Antibody variants against a bacterial glutaredoxin

The target is a bacterial glutaredoxin: MNPSDQTHSPGADPFDDGVDVLLVTSRACHLCEQAKDVLERLSGDYPLTWREVDMASSEGSAIVRSSRARFPPMIVVAGQFYGYGRLSEKKLRKDLERLMKET

The starting antibody Fv, numbered sequentially along each chain, is: VH: QVQLVQSGAEVKKPGSSVKVSCKASGYTFTDYAIEWVRQAPGQGLEWMGIISPYNGEADYNQRFKGRVTITADESTSTAYMELSSLRSEDTAVYYCARADEDYFGALDLWGQGTLVTVSS VL: DIVMTQTPLSLSVTPGQPASISCRSSQSLRQRFFPDKLHWYLQKPGQSPQLLIYEVSDRFSGVPDRFSGSGSGTDFTLKISRVEAEDVGVYYCMQIRQIPFTFGQGTKLEIK

Backbone model:
Amino acid sequence: MNPSDQTHSPGADPFDDGVDVLLVTSRACHLCEQAKDVLERLSGDYPLTWREVDMASSEGSAIVRSSRARFPPMIVVAGQFYGYGRLSEKKLRKDLERLMKET
Amino acid sequence: QVQLVQSGAEVKKPGSSVKVSCKASGYTFTDYAIEWVRQAPGQGLEWMGIISPYNGEADYNQRFKGRVTITADESTSTAYMELSSLRSEDTAVYYCARADEDYFGALDLWGQGTLVTVSS
Amino acid sequence: DIVMTQTPLSLSVTPGQPASISCRSSQSLRQRFFPDKLHWYLQKPGQSPQLLIYEVSDRFSGVPDRFSGSGSGTDFTLKISRVEAEDVGVYYCMQIRQIPFTFGQGTKLEIK
Repeated sequence: MNPSDQTHSPGADPFDDGVDVLLVTSRACHLCEQAKDVLERLSGDYPLTWREVDMASSEGSAIVRSSRARFPPMIVVAGQFYGYGRLSEKKLRKDLERLMKET
Repeated sequence: QVQLVQSGAEVKKPGSSVKVSCKASGYTFTDYAIEWVRQAPGQGLEWMGIISPYNGEADYNQRFKGRVTITADESTSTAYMELSSLRSEDTAVYYCARADEDYFGALDLWGQGTLVTVSS
Repeated sequence: DIVMTQTPLSLSVTPGQPASISCRSSQSLRQRFFPDKLHWYLQKPGQSPQLLIYEVSDRFSGVPDRFSGSGSGTDFTLKISRVEAEDVGVYYCMQIRQIPFTFGQGTKLEIK
């Protein structure tokens, strides 16, 4: 959970609030636009919420420095660095199914 | 038609350099990283480095520090690996391979390999 | 560097019999929410390596279900339930948890 922007969601388990995805983006980034399309589709099928953060911002640059990412976008799922570059709908759908089963 | 095609075999003298090319076709070159792996005769696989053609950033196995340079040319969809100060132990087959996030960064597409022989 | 150690280095198997290949890492490959970053490749004689299993246990497209992968942390296993002649080659595990990425030494599988 991202405490800075979600302070009014007390007491819910992680799946009541959905899985949080953070997408770190840059300007003129076609893989970033592709990733947004993937996340919009998945948010229709799963309890998934997502938000965009510019890689030049303080939050975005901290993620870039702390990850092994080579190019945008960077993707953080449930507070964990997930991957970078082309976001696979197939891969993320499979991983979301695993997370839901393990709860 | 999705493939990586590498340049032909080379015979080199110690102390020289070699530059192996890897041409991608059938997919969007800048959407995937390219990794380089070598295999000495009768030996296993050794990872050399990775390039992101999107922005040209590369990372290397530090065993090759200062001797290997990996580059990419978007306009020709071609990656290159240059190894300098060649020694006889650099005799190997050099592979390029595509890292695919659909398979969690696994190498799902490999070039045919380029034999580089270093002999005096 | 993460050292990947395969055992055995060589395997000779009667057709139809099972085979098992171990891969151990010098450091944990575990990730909290997601499968460990470990992949398996097969290099058939005279060919480039090909992807066999990704993320420990998932079969690549076209890989027969007699191949299965398992394990976590530092210990991983590739199993072939019934070896066939086309399975001959060298099997490599590979970690991509951290740079430099590293392979096991390889396990050569032969038919007896």

All structures and binding outcomes here are computed predictions, and none has been checked by experiment.

The first step is L:Asp58Gln in CDR-L2 (L: and H: mark the antibody's light and heavy chains, and target residues have no prefix). The aspartate forms a salt bridge with Lys94. Should the mutation be adopted, the target is predicted to be held about as tightly, so the starting Fv remains the working design. Glutamine finds no steady partner, which suggests that this bridge contributes little.

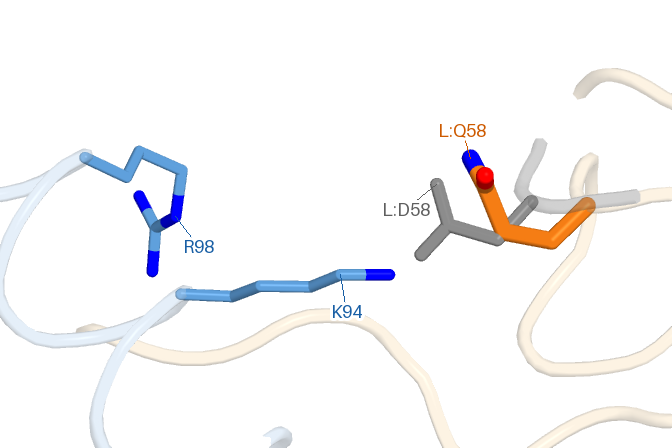
L:Asp58Gln near Lys94 and Arg98, with the old side chain gray, the new one orange and target residues blue. These views use one predicted model apiece and draw its polar contacts as dashes; the description keeps to bonds found in a majority of the models.

The second step, H:Glu101Tyr, replaces a CDR-H3 glutamate that pairs with Lys91. With tyrosine in place, the target is modelled as less well engaged than by the working design, and the glutamate stays. The variant cannot be positioned reliably, but losing a complementary charge is a plausible cause.

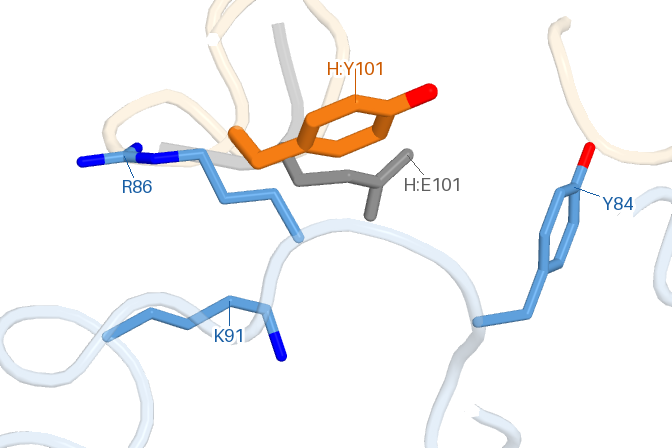
H:Glu101Tyr with target residues Tyr84, Arg86 and Lys91.

In CDR-H1, H:Asp31Val changes a residue that hydrogen-bonds to His30. What this mutation does is reduce predicted binding, so it is set aside. No dependable structure emerges, although a valine side chain could not supply that hydrogen bond.

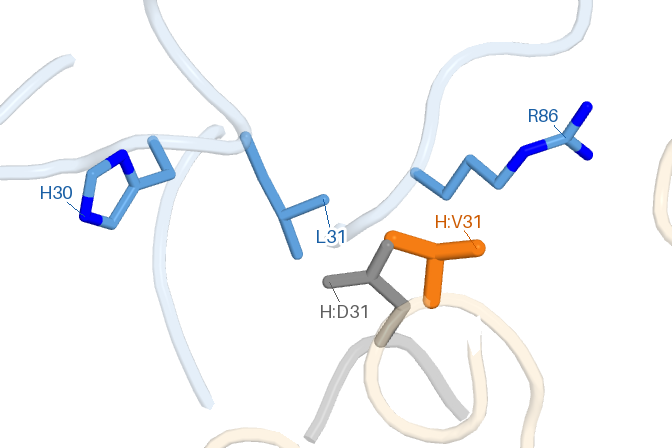
H:Asp31Val with target residues His30, Leu31 and Arg86.

Next, L:Phe33Leu alters a CDR-L1 residue lying against Gln80 and Leu99. Should leucine be adopted, the target is expected to be held more tightly, and this variant becomes the working design. The leucine nestles against Phe15, Ala78 and Gln80, and its backbone hydrogen-bonds to Gln80. A smaller, branched hydrophobic group may let the loop settle more snugly on this patch.

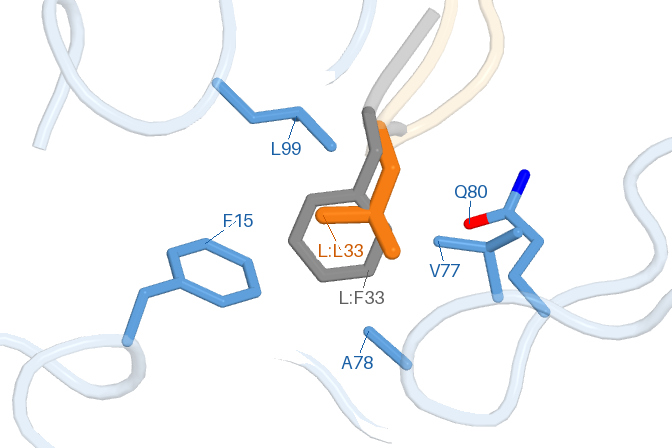
L:Phe33Leu among target residues Phe15, Val77, Ala78, Gln80 and Leu99.

The neighboring mutation L:Phe34Tyr adds a hydroxyl to a ring that rests on Val77, Gln80 and Tyr82. With it in place, predicted engagement is far worse, and phenylalanine is retained. The modelled complex is too uncertain to read contacts from. Possibly the hydroxyl would be buried in a largely nonpolar site, shedding water without gaining a partner.

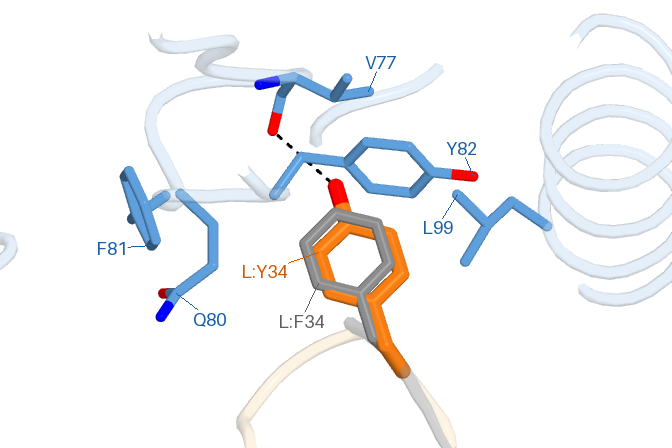
L:Phe34Tyr among target residues Val77, Gln80, Phe81, Tyr82 and Leu99.

In CDR-L3, L:Ile99Leu reshapes a side chain that only grazes Arg68 and Arg70. In essence, it leaves computed binding as it was, and the working design is unchanged. Leucine makes no lasting contact, while L:Arg32 gains hydrogen bonds to Ala78 and Gln80. Exchanging isomers at the rim of the interface probably matters little.

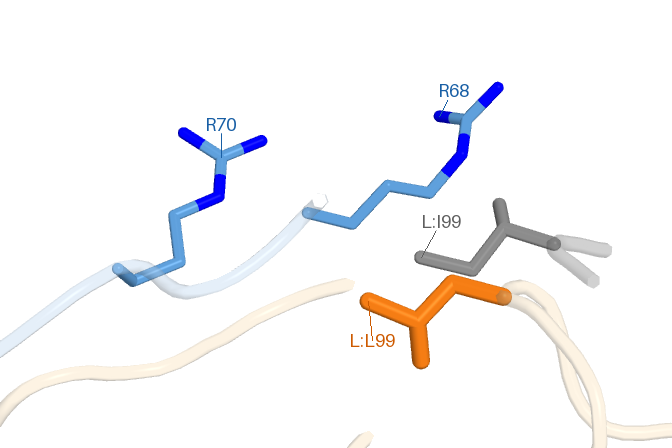
L:Ile99Leu beside target residues Arg68 and Arg70.

The seventh step returns to H:Glu101Tyr, now alongside L:Leu33, where the glutamate merely brushes Tyr84, Arg86, Ser88 and Lys91. Should it be adopted, the predicted hold on the target will be weaker, so it is again declined. The tyrosine does lie against Arg86, but an acid may suit these basic surroundings better even without a steady salt bridge.

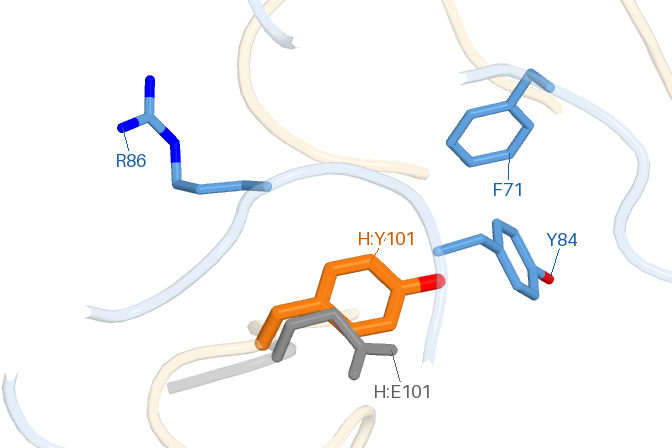
H:Glu101Tyr with target residues Phe71, Tyr84 and Arg86.

H:Ala33Met lengthens a CDR-H1 residue that has no consistent contact with the target. With methionine in place, the target is engaged far better in the prediction, and the mutation joins L:Phe33Leu in the working design. Methionine reaches Phe71 and Tyr84, and H:Ile50 now meets both rings too, although H:Tyr54 leaves Phe71 and H:Asp59 loses its salt bridge to Arg70. The flexible, nonpolar side chain seems to fill a gap and complete a hydrophobic cluster.

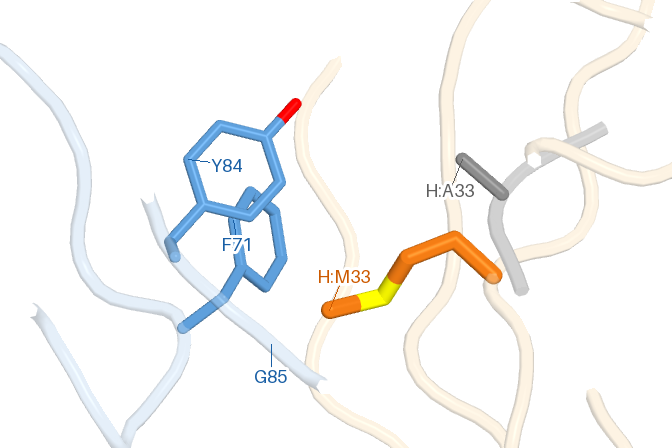
H:Ala33Met with target residues Phe71, Tyr84 and Gly85.

Back in CDR-H3, H:Asp102Ser replaces an aspartate that forms a salt bridge with Arg86 and a hydrogen bond with Ser88. Its effect is to lower predicted binding, and the aspartate stays. Serine keeps the bond to Ser88 but loses the bridge. A new hydrogen bond from H:Tyr32 to Arg86 apparently cannot make up for the missing charge.

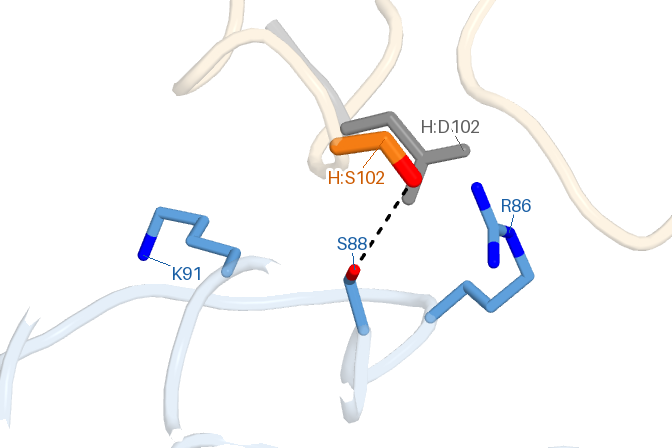
H:Asp102Ser with target residues Arg86, Ser88 and Lys91.

The tenth step is L:Ile99Tyr, at an isoleucine now in faint contact with Arg68 and Phe71. Should tyrosine be adopted, the target is expected to be held more weakly, so isoleucine remains. The new side chain both leans on Tyr84 and hydrogen-bonds to it, and these added contacts do not explain the decline.

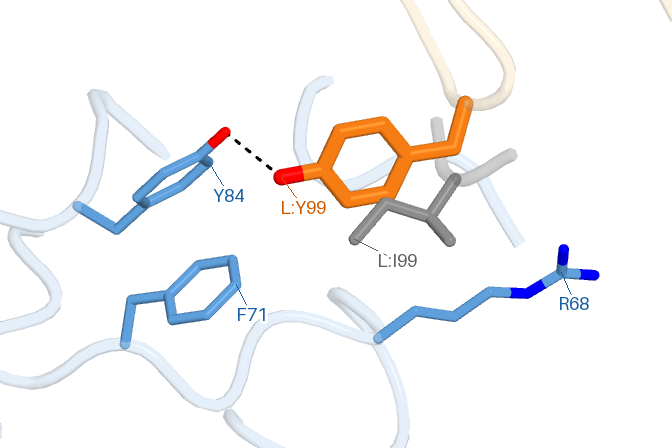
L:Ile99Tyr with target residues Arg68, Phe71 and Tyr84.

In CDR-H2, H:Ile50Tyr changes the residue that sits against Phe71 and Tyr84 together with H:Met33. With this mutation in place, modelled engagement falls far below that of the working design, which is kept. Tyrosine only skims Arg70, H:Met33 loses Tyr84, and H:Asn55 and H:Asp59 resume their bonds to Arg70. The ring is probably too bulky for the cluster and shifts the antibody on the target.

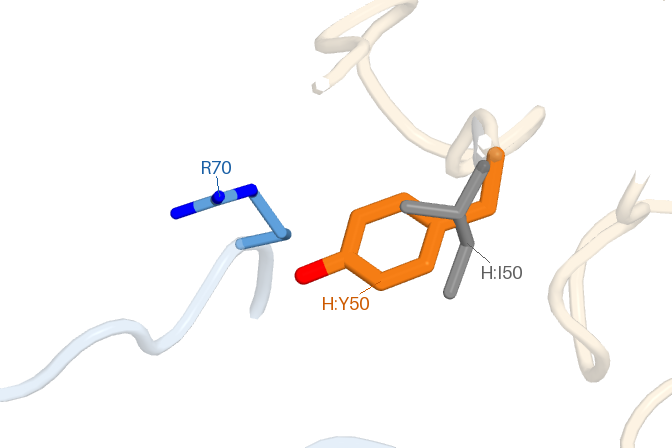
H:Ile50Tyr near target Arg70, with the old binder laid onto the new pose.

H:Asn55Trp, in the same loop, enlarges a residue that scarcely reaches Pro72. What it does is weaken predicted binding, and it is not carried forward. Tryptophan covers Cys29, Phe71 and Pro72 and hydrogen-bonds to the Pro72 backbone. However, H:Ile50 parts from Phe71 and Tyr84, and H:Asp31 loses its bond to His30, so the new contacts likely displace more valuable ones.

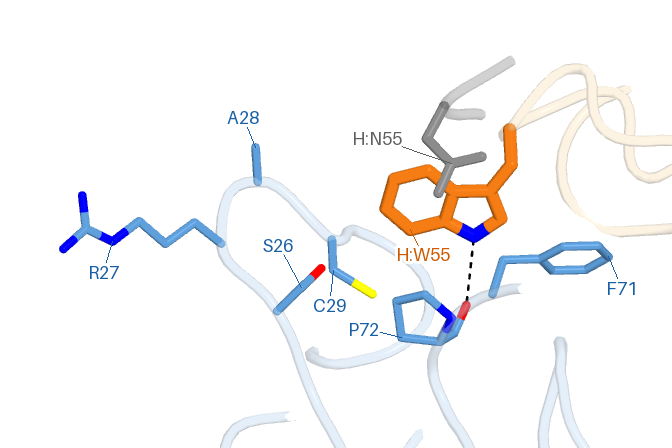
H:Asn55Trp with target residues Ser26 to Cys29, Phe71 and Pro72.

H:Ala58Gly removes the methyl group from a CDR-H2 residue that lightly touches Phe71. Should it be adopted, the computed hold on the target will be far weaker, so alanine stays. Glycine just grazes Arg70, and although salt bridges form elsewhere, H:Ile50 loses both aromatic partners and H:Tyr54 its bond to the Pro72 backbone. Glycine's flexibility may unsettle the loop that presents these residues.

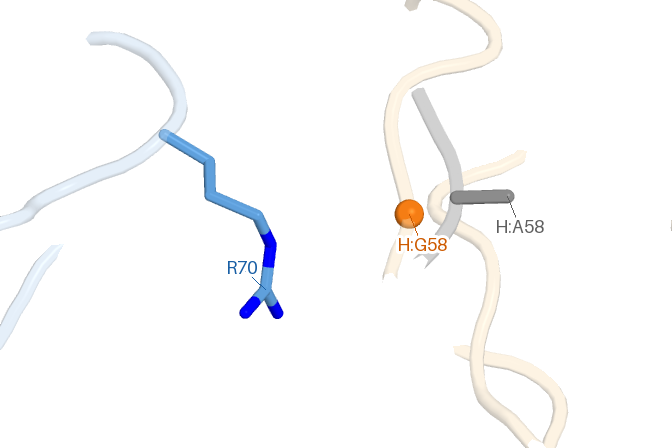
H:Ala58Gly near target Arg70, with the old binder laid onto the new pose.

In CDR-H3, H:Phe104Ala removes a ring that lies along Lys91. With alanine in place, the target is predicted to be better engaged, and the mutation enters the working design. Alanine hardly touches Lys91, so the contacts offer no clear explanation. Perhaps the large ring fits awkwardly against this charged helix.

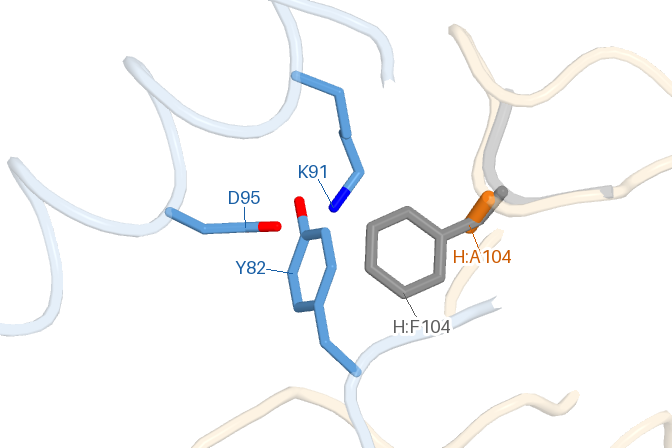
H:Phe104Ala with target residues Tyr82, Lys91 and Asp95.

H:Ile50Arg puts a charged side chain where isoleucine contacts Phe71 and Tyr84. Its effect is to reduce modelled binding, and isoleucine is retained. Arginine hydrogen-bonds to Tyr84 but gives up the packing on both rings, and H:Met33 also loses Tyr84. As with tyrosine here, a larger, more polar residue appears to disrupt the cluster.

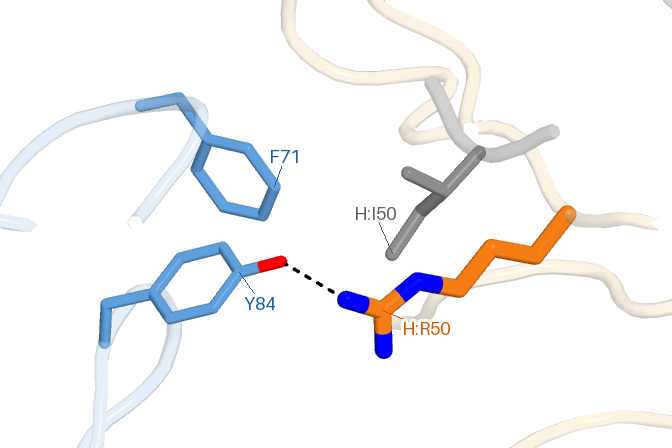
H:Ile50Arg with target residues Phe71 and Tyr84.

The best design overall carries L:Phe33Leu/H:Ala33Met/H:Phe104Ala. It is predicted to bind far better than the starting Fv, and its interface is modelled with confidence.

Its sequence is: VH: QVQLVQSGAEVKKPGSSVKVSCKASGYTFTDYMIEWVRQAPGQGLEWMGIISPYNGEADYNQRFKGRVTITADESTSTAYMELSSLRSEDTAVYYCARADEDYAGALDLWGQGTLVTVSS VL: DIVMTQTPLSLSVTPGQPASISCRSSQSLRQRLFPDKLHWYLQKPGQSPQLLIYEVSDRFSGVPDRFSGSGSGTDFTLKISRVEAEDVGVYYCMQIRQIPFTFGQGTKLEIK

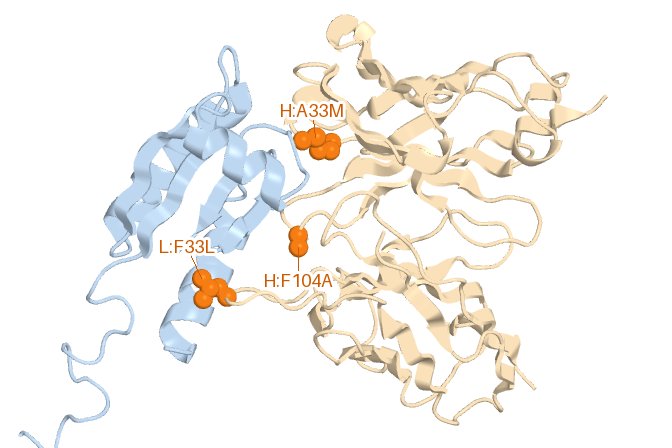
The whole final complex, with the target pale blue, the binder pale orange and side chains that differ from the start as orange spheres.

Against this glutaredoxin, the predictions favor well-fitted nonpolar side chains on two patches. Phe71 and Tyr84 are best covered by methionine at H:33 and isoleucine at H:50, with alanine rather than glycine nearby at H:58. The surface around Val77, Gln80, Tyr82 and Leu99 prefers leucine at L:33 and phenylalanine at L:34. Acidic residues at H:100 to H:102 complement Arg86 and its surroundings, H:Asp31 supplies a hydrogen bond to His30, and a small residue suits H:104.

The predictions disfavor removing the acids at H:31, H:101 or H:102, adding a hydroxyl at L:34, and placing bulkier residues at H:50, H:55 or L:99. An extra contact is best judged together with what it displaces elsewhere in the interface.